# Side-chain changes in a minibinder against a Holdemanella tail assembly chaperone

The binder covers a largely helical surface of a tail assembly chaperone from Holdemanella, where nonpolar side chains lie among charged and polar ones. It is an 80-residue minibinder that meets this surface with two helices. Every structure and binding effect described here is computed, and none is measured.

Target sequence: MNMQLEINGTTYEFRFGIGFMKEIQSRYKEMASISVAIPNGFKYVVASMLDGHIEDLFDILYTANKTEKPRITEKALMEYLEDESTDIESLIEEVKAFLLQANASKNLMNQIMEALAEVQTETETKPKTKKK

Starting binder sequence: SKKWLKREEKKIRKDFKKKAKALKKEYLKKVKEQKKKSKNGKLTKEERHALKMELAFHVFTPQDEANAKKQAVKAEAAAQ

Backbone model:
Amino acid sequence: MNMQLEINGTTYEFRFGIGFMKEIQSRYKEMASISVAIPNGFKYVVASMLDGHIEDLFDILYTANKTEKPRITEKALMEYLEDESTDIESLIEEVKAFLLQANASKNLMNQIMEALAEVQTETETKPKTKKK
Amino acid sequence: SKKWLKREEKKIRKDFKKKAKALKKEYLKKVKEQKKKSKNGKLTKEERHALKMELAFHVFTPQDEANAKKQAVKAEAAAQ
């Protein structure tokens, strides 16, 4: 199932399939050449996007569009994400939802969510236990 | 045998949670220390992001180890 966005009157499609996973994971392969097992580049880039890092959202969307038609240009996607009317938080949540459902990514995505939940820093308002 | 497998998986999950808690504690300490270095007592967005990514990276390592241990225990149970 493809995610869809309308950008400047054109509907673009984004597929989180095997091609997407291969490209994302290969991007970070070189960074792990020195000491430990090669880190999973997918886990890193997704965790960064979930923290609101717009460059990683761009990389994820652009990569997911590469297998689809029509192709979006880098410039068009960058301008869309930089536009103040674009709700970046909603886009991140939509990408997150598709990554949790797609067969190619859902196992690793569940692992990411599990690990991040274990280290979640406190939120400013809601106490976990109301009483002591 | 299914009870043994469930017990071993629970041990592995508990050990992972302990390691994750220790890493979170170190992260919070680093946040406090970096805020002291800042003249306005605040982290920039980039500084906060970098510390969060460092934490995530370090947590993914013991997670991968825990998952590998779960697979090994599952394979051992199946070899019965």
């Amino acid at each position: 199932m493809n995610m869809q966005l309308e950008i400047n009157g054109t509907t673009y499609e984004f597929r989180f399939g095997i091609g997407f996973m291969k490209e994302i994971q290969s991007r970070y392969k070189e960074m792990a050449s020195i000491s430990v097992a090669i880190p999973n580049g997918f886990k890193y880039v997704v965790a960064s996007m979930l923290d609101g890092h717009i460059e990683d959202l761009f990389d994820i969307l652009y990569t997911a569009n590469k297998t689809e038609k029509p192709r979006i240009t880098e410039k068009a996607l960058m301008e869309y994400l930089e536009d103040e009317s674009t709700d970046i938080e909603s886009l991140i949540e939509e990408v997150k939802a598709f990554l949790l459902q797609a067969n190619a990514s859902k196992n690793l995505m569940n692992q990411i969510m599990e690990a991040l939940a274990e280290v979640q820093t406190e939120t400013e308002t809601k106490p976990k236990t109301k009483k002591k | 045998s299914k009870k043994w497998l469930k017990r071993e998986e629970k041990k592995i999950r508990k050990d992972f949670k302990k390691k994750a808690k220790a890493l979170k504690k170190e992260y919070l300490k680093k946040v406090k220390e970096q805020k002291k270095k800042s003249k306005n007592g605040k982290l920039t967005k980039e500084e906060r992001h970098a510390l969060k990514m460092e934490l995530a990276f370090h947590v993914f390592t013991p997670q991968d180890e825990a998952n590998a241990k779960k697979q090994a225990v599952k394979a051992e149970a199946a070899a019965q």

At the start, binder helix 2 runs from target D51 across Y44, A47 and K43 to Q111 and A115, while helix 1 lies against target E118 through T121. Each step alters the template, meaning the best design so far, and is compared with it. All changes are in the binder, and target residues are labelled as such.

## Step 1: K52→R, V59→G, Q63→K

These helix 2 changes are predicted to weaken binding sharply, and the template stays. The variant has no reliable placement on the target. In the template, K52 forms a salt bridge with target D51, V59 rests on target A115 and V119, and Q63 hydrogen-bonds to target K43 and the Q111 backbone. Glycine removes a nonpolar side chain and lysine brings like charge near target K43, so either could contribute.

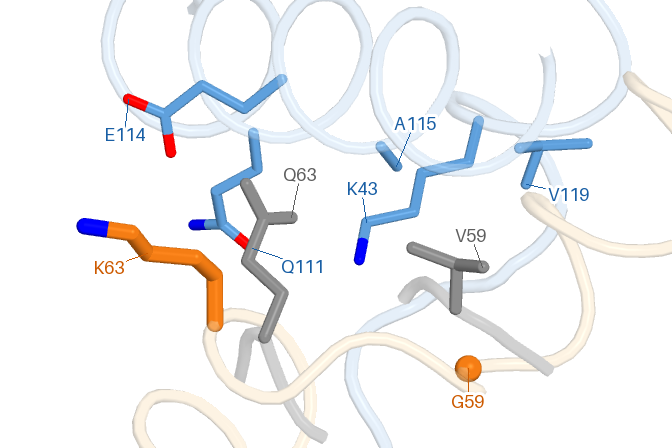
Q63→K and V59→G near target K43, Q111, A115 and V119, with old side chains gray, new ones orange and target residues blue. In every panel, a dashed line is a polar contact in that particular model; the text counts only contacts that most of the models share.

## Step 2: K24→R

K24→R, in helix 1, leaves predicted binding about the same and is not kept. Arginine preserves the charge and the contact with target V119, but lacks lysine's hydrogen bond to the target Q120 backbone. V59 also loses touch with target A115.

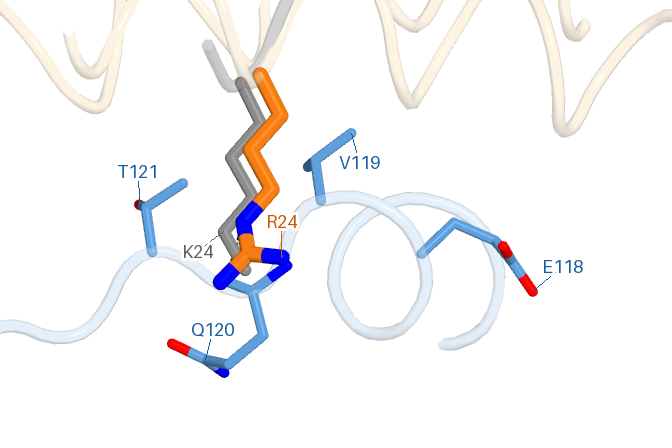
K24→R beside target E118, V119, Q120 and T121.

## Step 3: K52→N

K52→N is predicted to strengthen binding and enters the template. The salt bridge to target D51 gives way to a hydrogen bond and close packing with the same residue. A snug fit may matter more here than a positive charge, since exposed salt bridges compete with water.

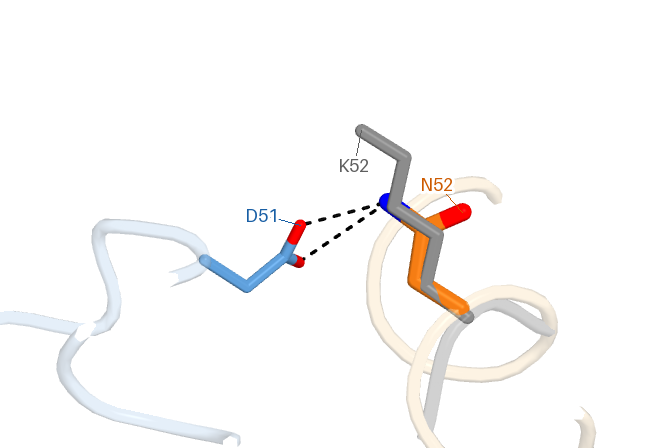
K52→N beside target D51.

## Step 4: M53→Q

Computed to be strongly unfavorable, M53→Q is dropped. Methionine extends from helix 2 over target Y44, A47 and S48, whereas the glutamine variant finds no dependable binding position. The side chains are similar in length, which suggests that this patch needs a nonpolar partner.

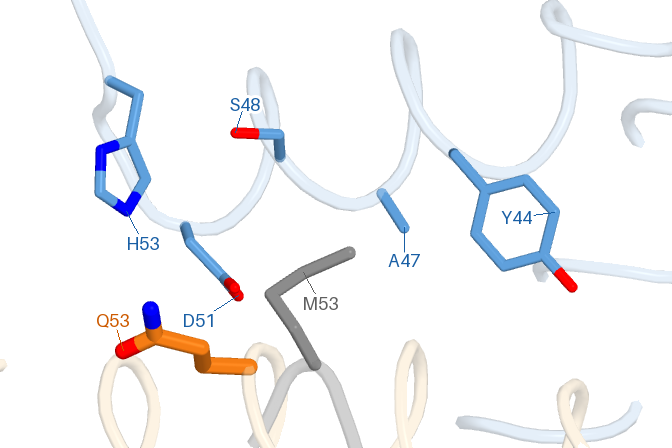
M53→Q among target Y44, A47 and S48.

## Step 5: H58→N

H58→N is computed to be essentially neutral, and the template stands. Neither side chain makes lasting contact with the target from this helix 2 position. Neighboring F57 gains contact with target Y44, without evident benefit.

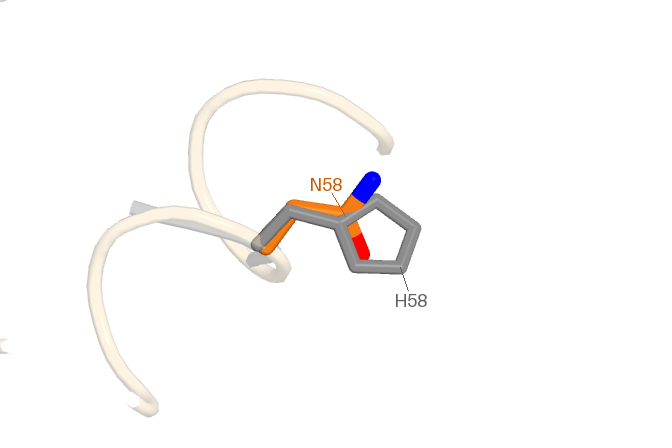
H58→N, with no target residue close enough to be drawn.

## Step 6: F60→Y

F60→Y is predicted to weaken binding severely and is discarded. The phenylalanine ring sits among target K43, A47, I112 and A115, and with tyrosine the complex cannot be modelled with confidence. The added hydroxyl probably lacks room or a hydrogen-bonding partner in this mostly nonpolar site.

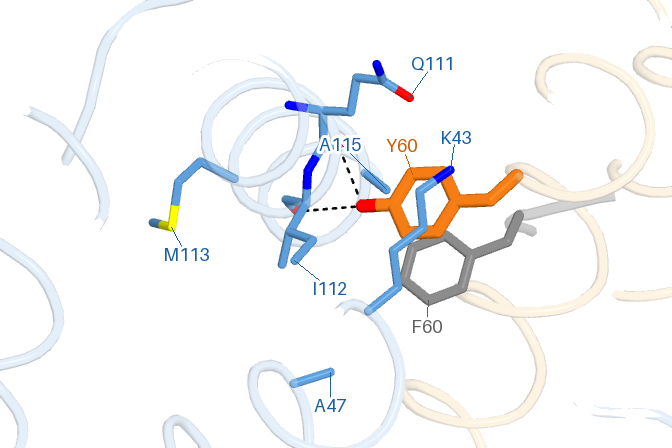
F60→Y among target K43, A47, I112 and A115.

## Step 7: Q63→L

The template is retained, because Q63→L is computed to be unfavorable. Leucine still touches target Q111 and adds target A115, but cannot make glutamine's hydrogen bonds to target K43 and the Q111 backbone. In this template, the extra nonpolar contact apparently does not repay that loss.

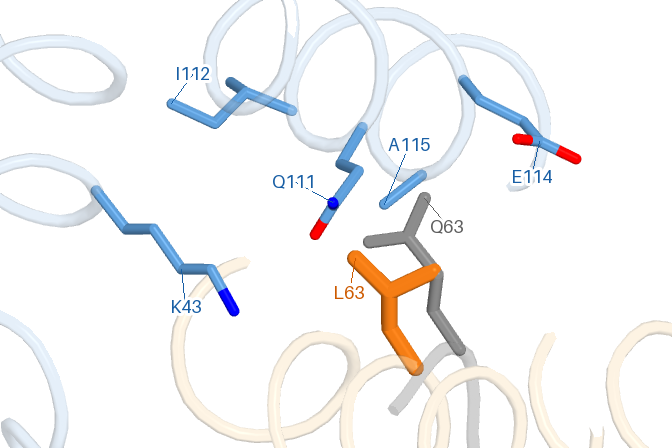
Q63→L near target K43, Q111 and A115.

## Step 8: F57→Y

A large weakening of binding is predicted for F57→Y, which is not kept. In the current template, F57 leans from helix 2 against target I38, and the tyrosine variant has no trustworthy placement. A longer ring with a polar tip may suit this nonpolar neighbor poorly.

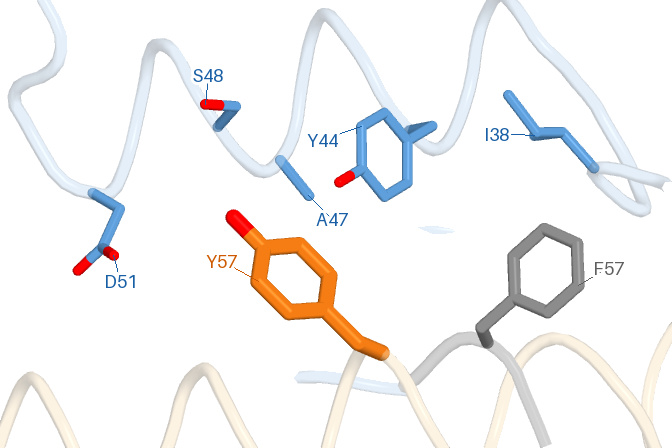
F57→Y near target I38 and Y44.

## Step 9: K24→R, L28→K, A56→I

This combination is computed to be strongly unfavorable and is set aside. R24 trades lysine's contacts with target V119 for a salt bridge to target E118. K28 reaches target E122 from helix 1, where leucine had no steady partner. In helix 2, I56 presses against target A115 and L116, where alanine only grazed target A47 and L116.

The binder also shifts. N52 gains a hydrogen bond to target T123, but K17 loses its packing against target E118 and Q63 leaves target Q111. The displacement may cost more than the new contacts return.

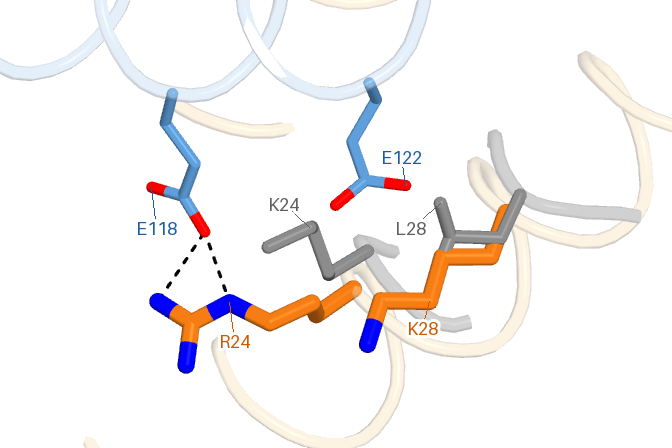
K24→R and L28→K near target E118 and E122, with the old binder laid onto the new pose.

## Step 10: L55→W

L55→W is predicted to weaken binding greatly, so leucine stays. Both side chains reach from helix 2 to target V119, and F57 gains contact with target Y44. The contacts do not explain the loss, although tryptophan's bulk may be hard to accommodate.

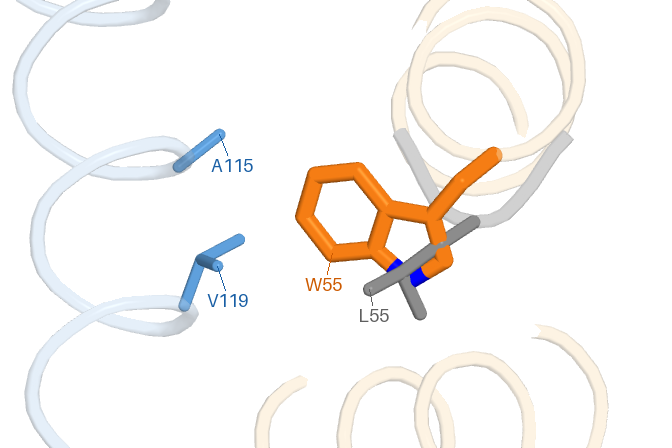
L55→W beside target A115 and V119.

## Step 11: L28→K, A56→I, F57→V

Together these changes are computed to be favorable, and all three join the template. I56 makes firm contact with target L116, V57 lies against target Y44 where phenylalanine met target I38, and K28 only brushes target E124.

Step 9 also contained L28→K and A56→I, so their effect seems to depend on the accompanying change. A smaller residue at 57 may let the larger one at 56 settle, though no variant isolates this.

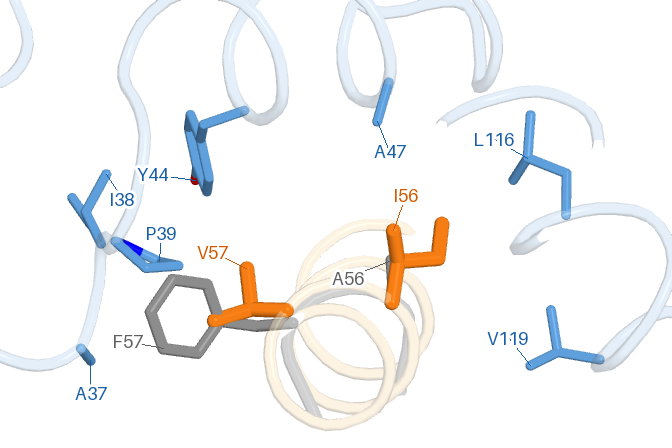
F57→V and A56→I near target I38, Y44 and L116.

## Step 12: F16→M, R48→L, Q63→E

Binding is predicted to weaken markedly with this set, and the template holds. No reliable complex emerges. In the template, F16 of helix 1 rests against target E118, Q63 hydrogen-bonds to the target Q111 backbone, and R48 of helix 2 has no steady partner. Glutamate cannot donate a hydrogen bond as glutamine does, but its effect cannot be separated from the others.

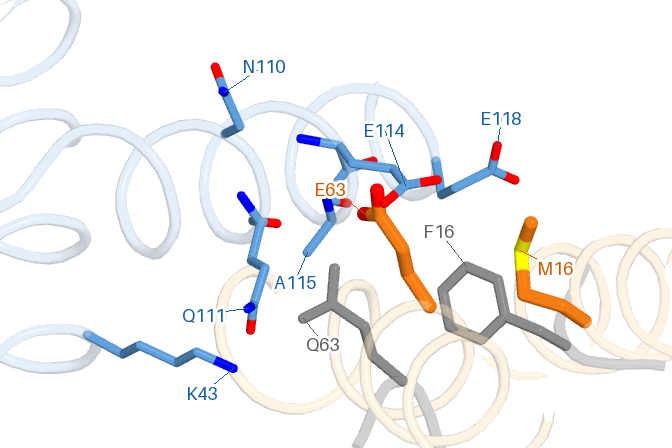
Q63→E and F16→M near target Q111 and E118, with the variant laid onto the earlier design's pose.

## Step 13: K24→R, N52→M, H58→N

These changes are predicted to strengthen binding and are carried forward. R24 gives up lysine's hydrogen bond to the target Q120 backbone, but forms a salt bridge and a backbone hydrogen bond with target E118 while lying along target V119 and T121. M52 keeps asparagine's packing against target D51 without the hydrogen bond, and N58 stays clear of the target.

Elsewhere, K17 switches from packing to a salt bridge with target E118, A20 meets the same residue, and I56 reaches target V119. The network around target E118 is a plausible source of the gain. However, K24→R and H58→N were each neutral alone in earlier templates, and N52→M is not tested alone.

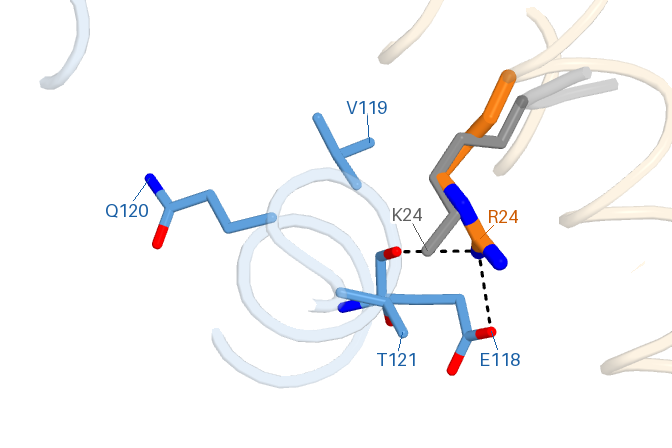
K24→R beside target E118, V119 and T121.

## Step 14: R48→K, V57→G, F60→M

The computed effect of this trio is unfavorable, and it is not adopted. R48 now forms a salt bridge with target D51, which lysine fails to keep. Glycine gives up valine's contacts with target P39 and Y44, only skimming target A37 and I38. M60 retains phenylalanine's partners and adds target I38, while I56 gains target A47. The losses at 48 and 57 may outweigh these additions.

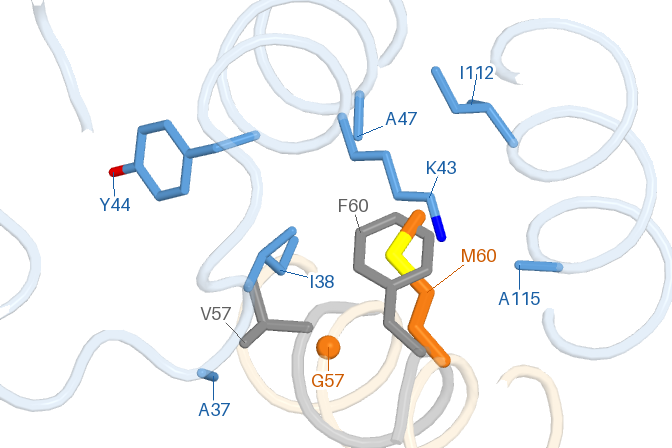
F60→M and V57→G near target I38, K43, Y44, I112 and A115.

## Step 15: L23→H, T61→I, Q63→L

Predicted binding hardly moves with these changes, so the template remains. Position 23 in helix 1 has no steady target contact either way, and I61 in helix 2 just reaches target A37. L63 exchanges glutamine's contacts with target Q111 for packing against target E114 and A115, and F60 gains target A47. Q63→L was unfavorable alone in step 7, so its cost appears to depend on context.

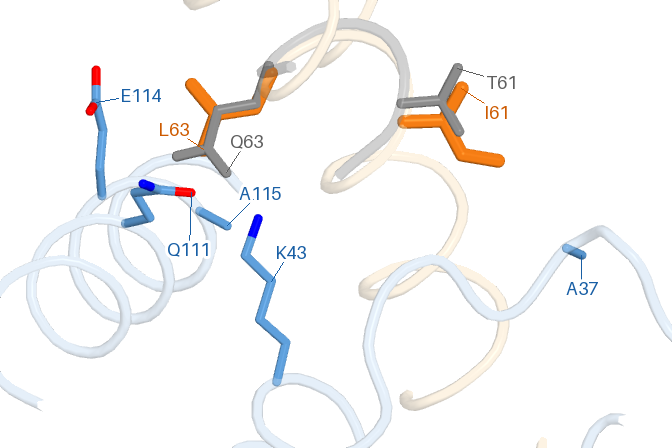
Q63→L and T61→I near target A37, Q111, E114 and A115.

## Step 16: V57→H

V57→H is predicted to weaken binding, and valine is retained. Histidine keeps the contact with target P39 but loses target Y44. A compact nonpolar side chain probably fits between them better than a polar ring.

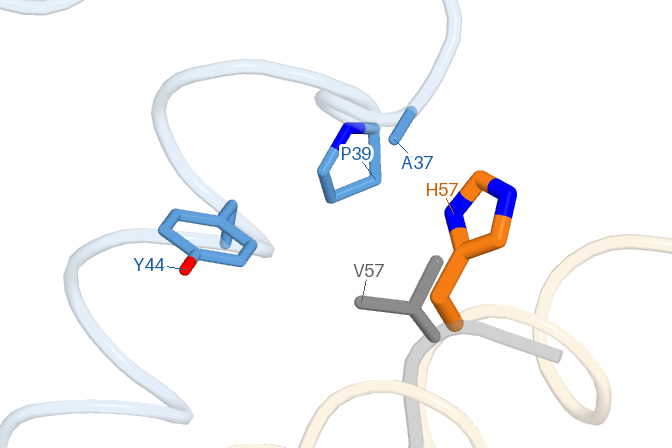
V57→H beside target P39 and Y44.

## Step 17: R48→N, I56→Y, V57→I

This set is computed to be unfavorable and is left out. Y56 keeps isoleucine's contacts with target L116 and V119, adds target A47 and hydrogen-bonds to target Q120. F60 also gains target A47, and Q63 bonds to target K43. However, N48 loses the salt bridge to target D51, I57 loses target P39, and K17 and R24 both lose their salt bridges to target E118. The new contacts seem not to compensate.

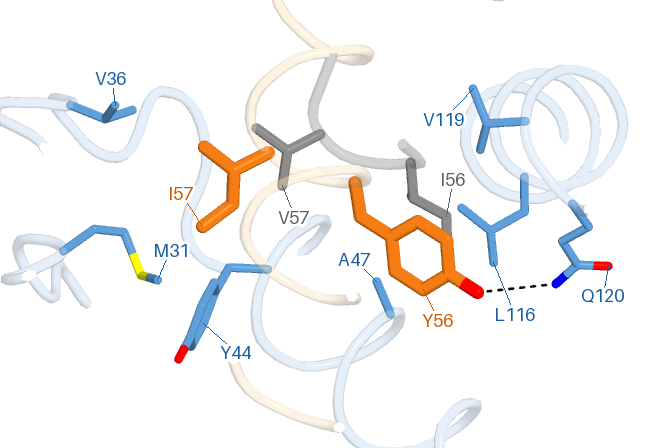
I56→Y and V57→I near target Y44, A47, L116, V119 and Q120.

## Step 18: F16→Y, V59→N, Q63→N

These changes are predicted to weaken binding drastically and are discarded. The variant cannot be placed with confidence. Tyrosine adds a hydroxyl to the ring beside target E118, N59 puts a polar group against target A115, and N63 may be too short to reach the target Q111 backbone. Any of these could contribute.

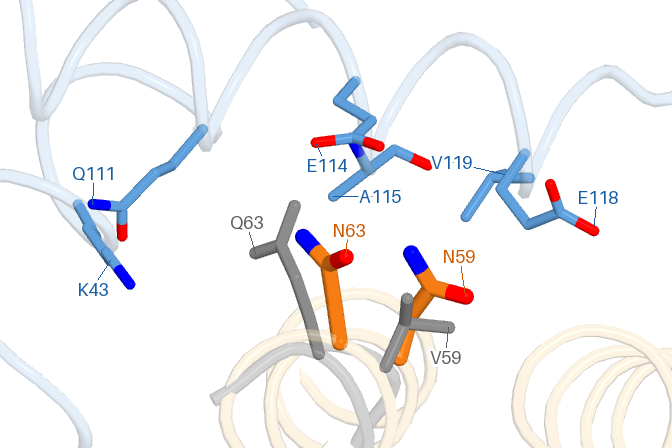
Q63→N and V59→N near target Q111 and A115, with the variant laid onto the earlier design's pose.

## Step 19: R24→D, M53→Y, F60→R

The template again stands, as this combination is computed to be strongly unfavorable. It yields no credible binding position. Aspartate likely repels target E118, which arginine attracted. Tyrosine is bulkier than the methionine on target Y44, A47 and S48, and R60 brings positive charge to the mostly nonpolar site beside target K43.

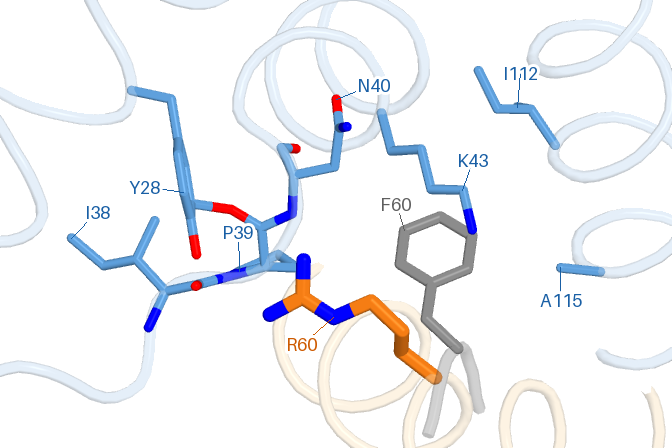
F60→R near target K43, I112 and A115, with the variant laid onto the earlier design's pose.

## What the predictions favor against this target

The best design is the template from step 13. It differs from the start by K24→R, L28→K, K52→M, A56→I, F57→V and H58→N, and is predicted to bind far more strongly, with a confidently modelled interface.

Final binder sequence: SKKWLKREEKKIRKDFKKKAKALRKEYKKKVKEQKKKSKNGKLTKEERHALMMELIVNVFTPQDEANAKKQAVKAEAAAQ

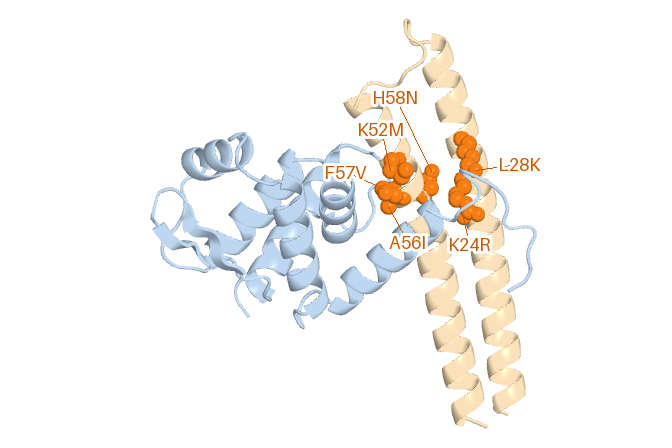
The whole final complex, with the target pale blue, the binder pale orange and side chains that differ from the start as orange spheres.

The predictions favor a nonpolar face on binder helix 2. M53 covers target Y44, A47 and S48, and F60 sits among target K43, I112 and A115. Around them, the medium-sized L55, I56 and V59 meet target A115, L116 and V119, and the compact V57 meets target P39 and Y44.

At the edges, the favored design pairs opposite charges: K17 and R24 with target E118, R48 with target D51, and D64 with target K43. H49 hydrogen-bonds to target S48 and D51, and Q63 to the target Q111 backbone. Position 52 fares well with uncharged side chains that lie against target D51, while position 58 accepts histidine or asparagine.

The clearest things to avoid, each predicted to weaken binding alone, are glutamine at 53, tryptophan at 55, tyrosine or histidine at 57 and tyrosine at 60. Combined changes also argue, less directly, against glycine or a polar residue at 59, and against adding contacts at the expense of the salt bridges to target D51 and E118.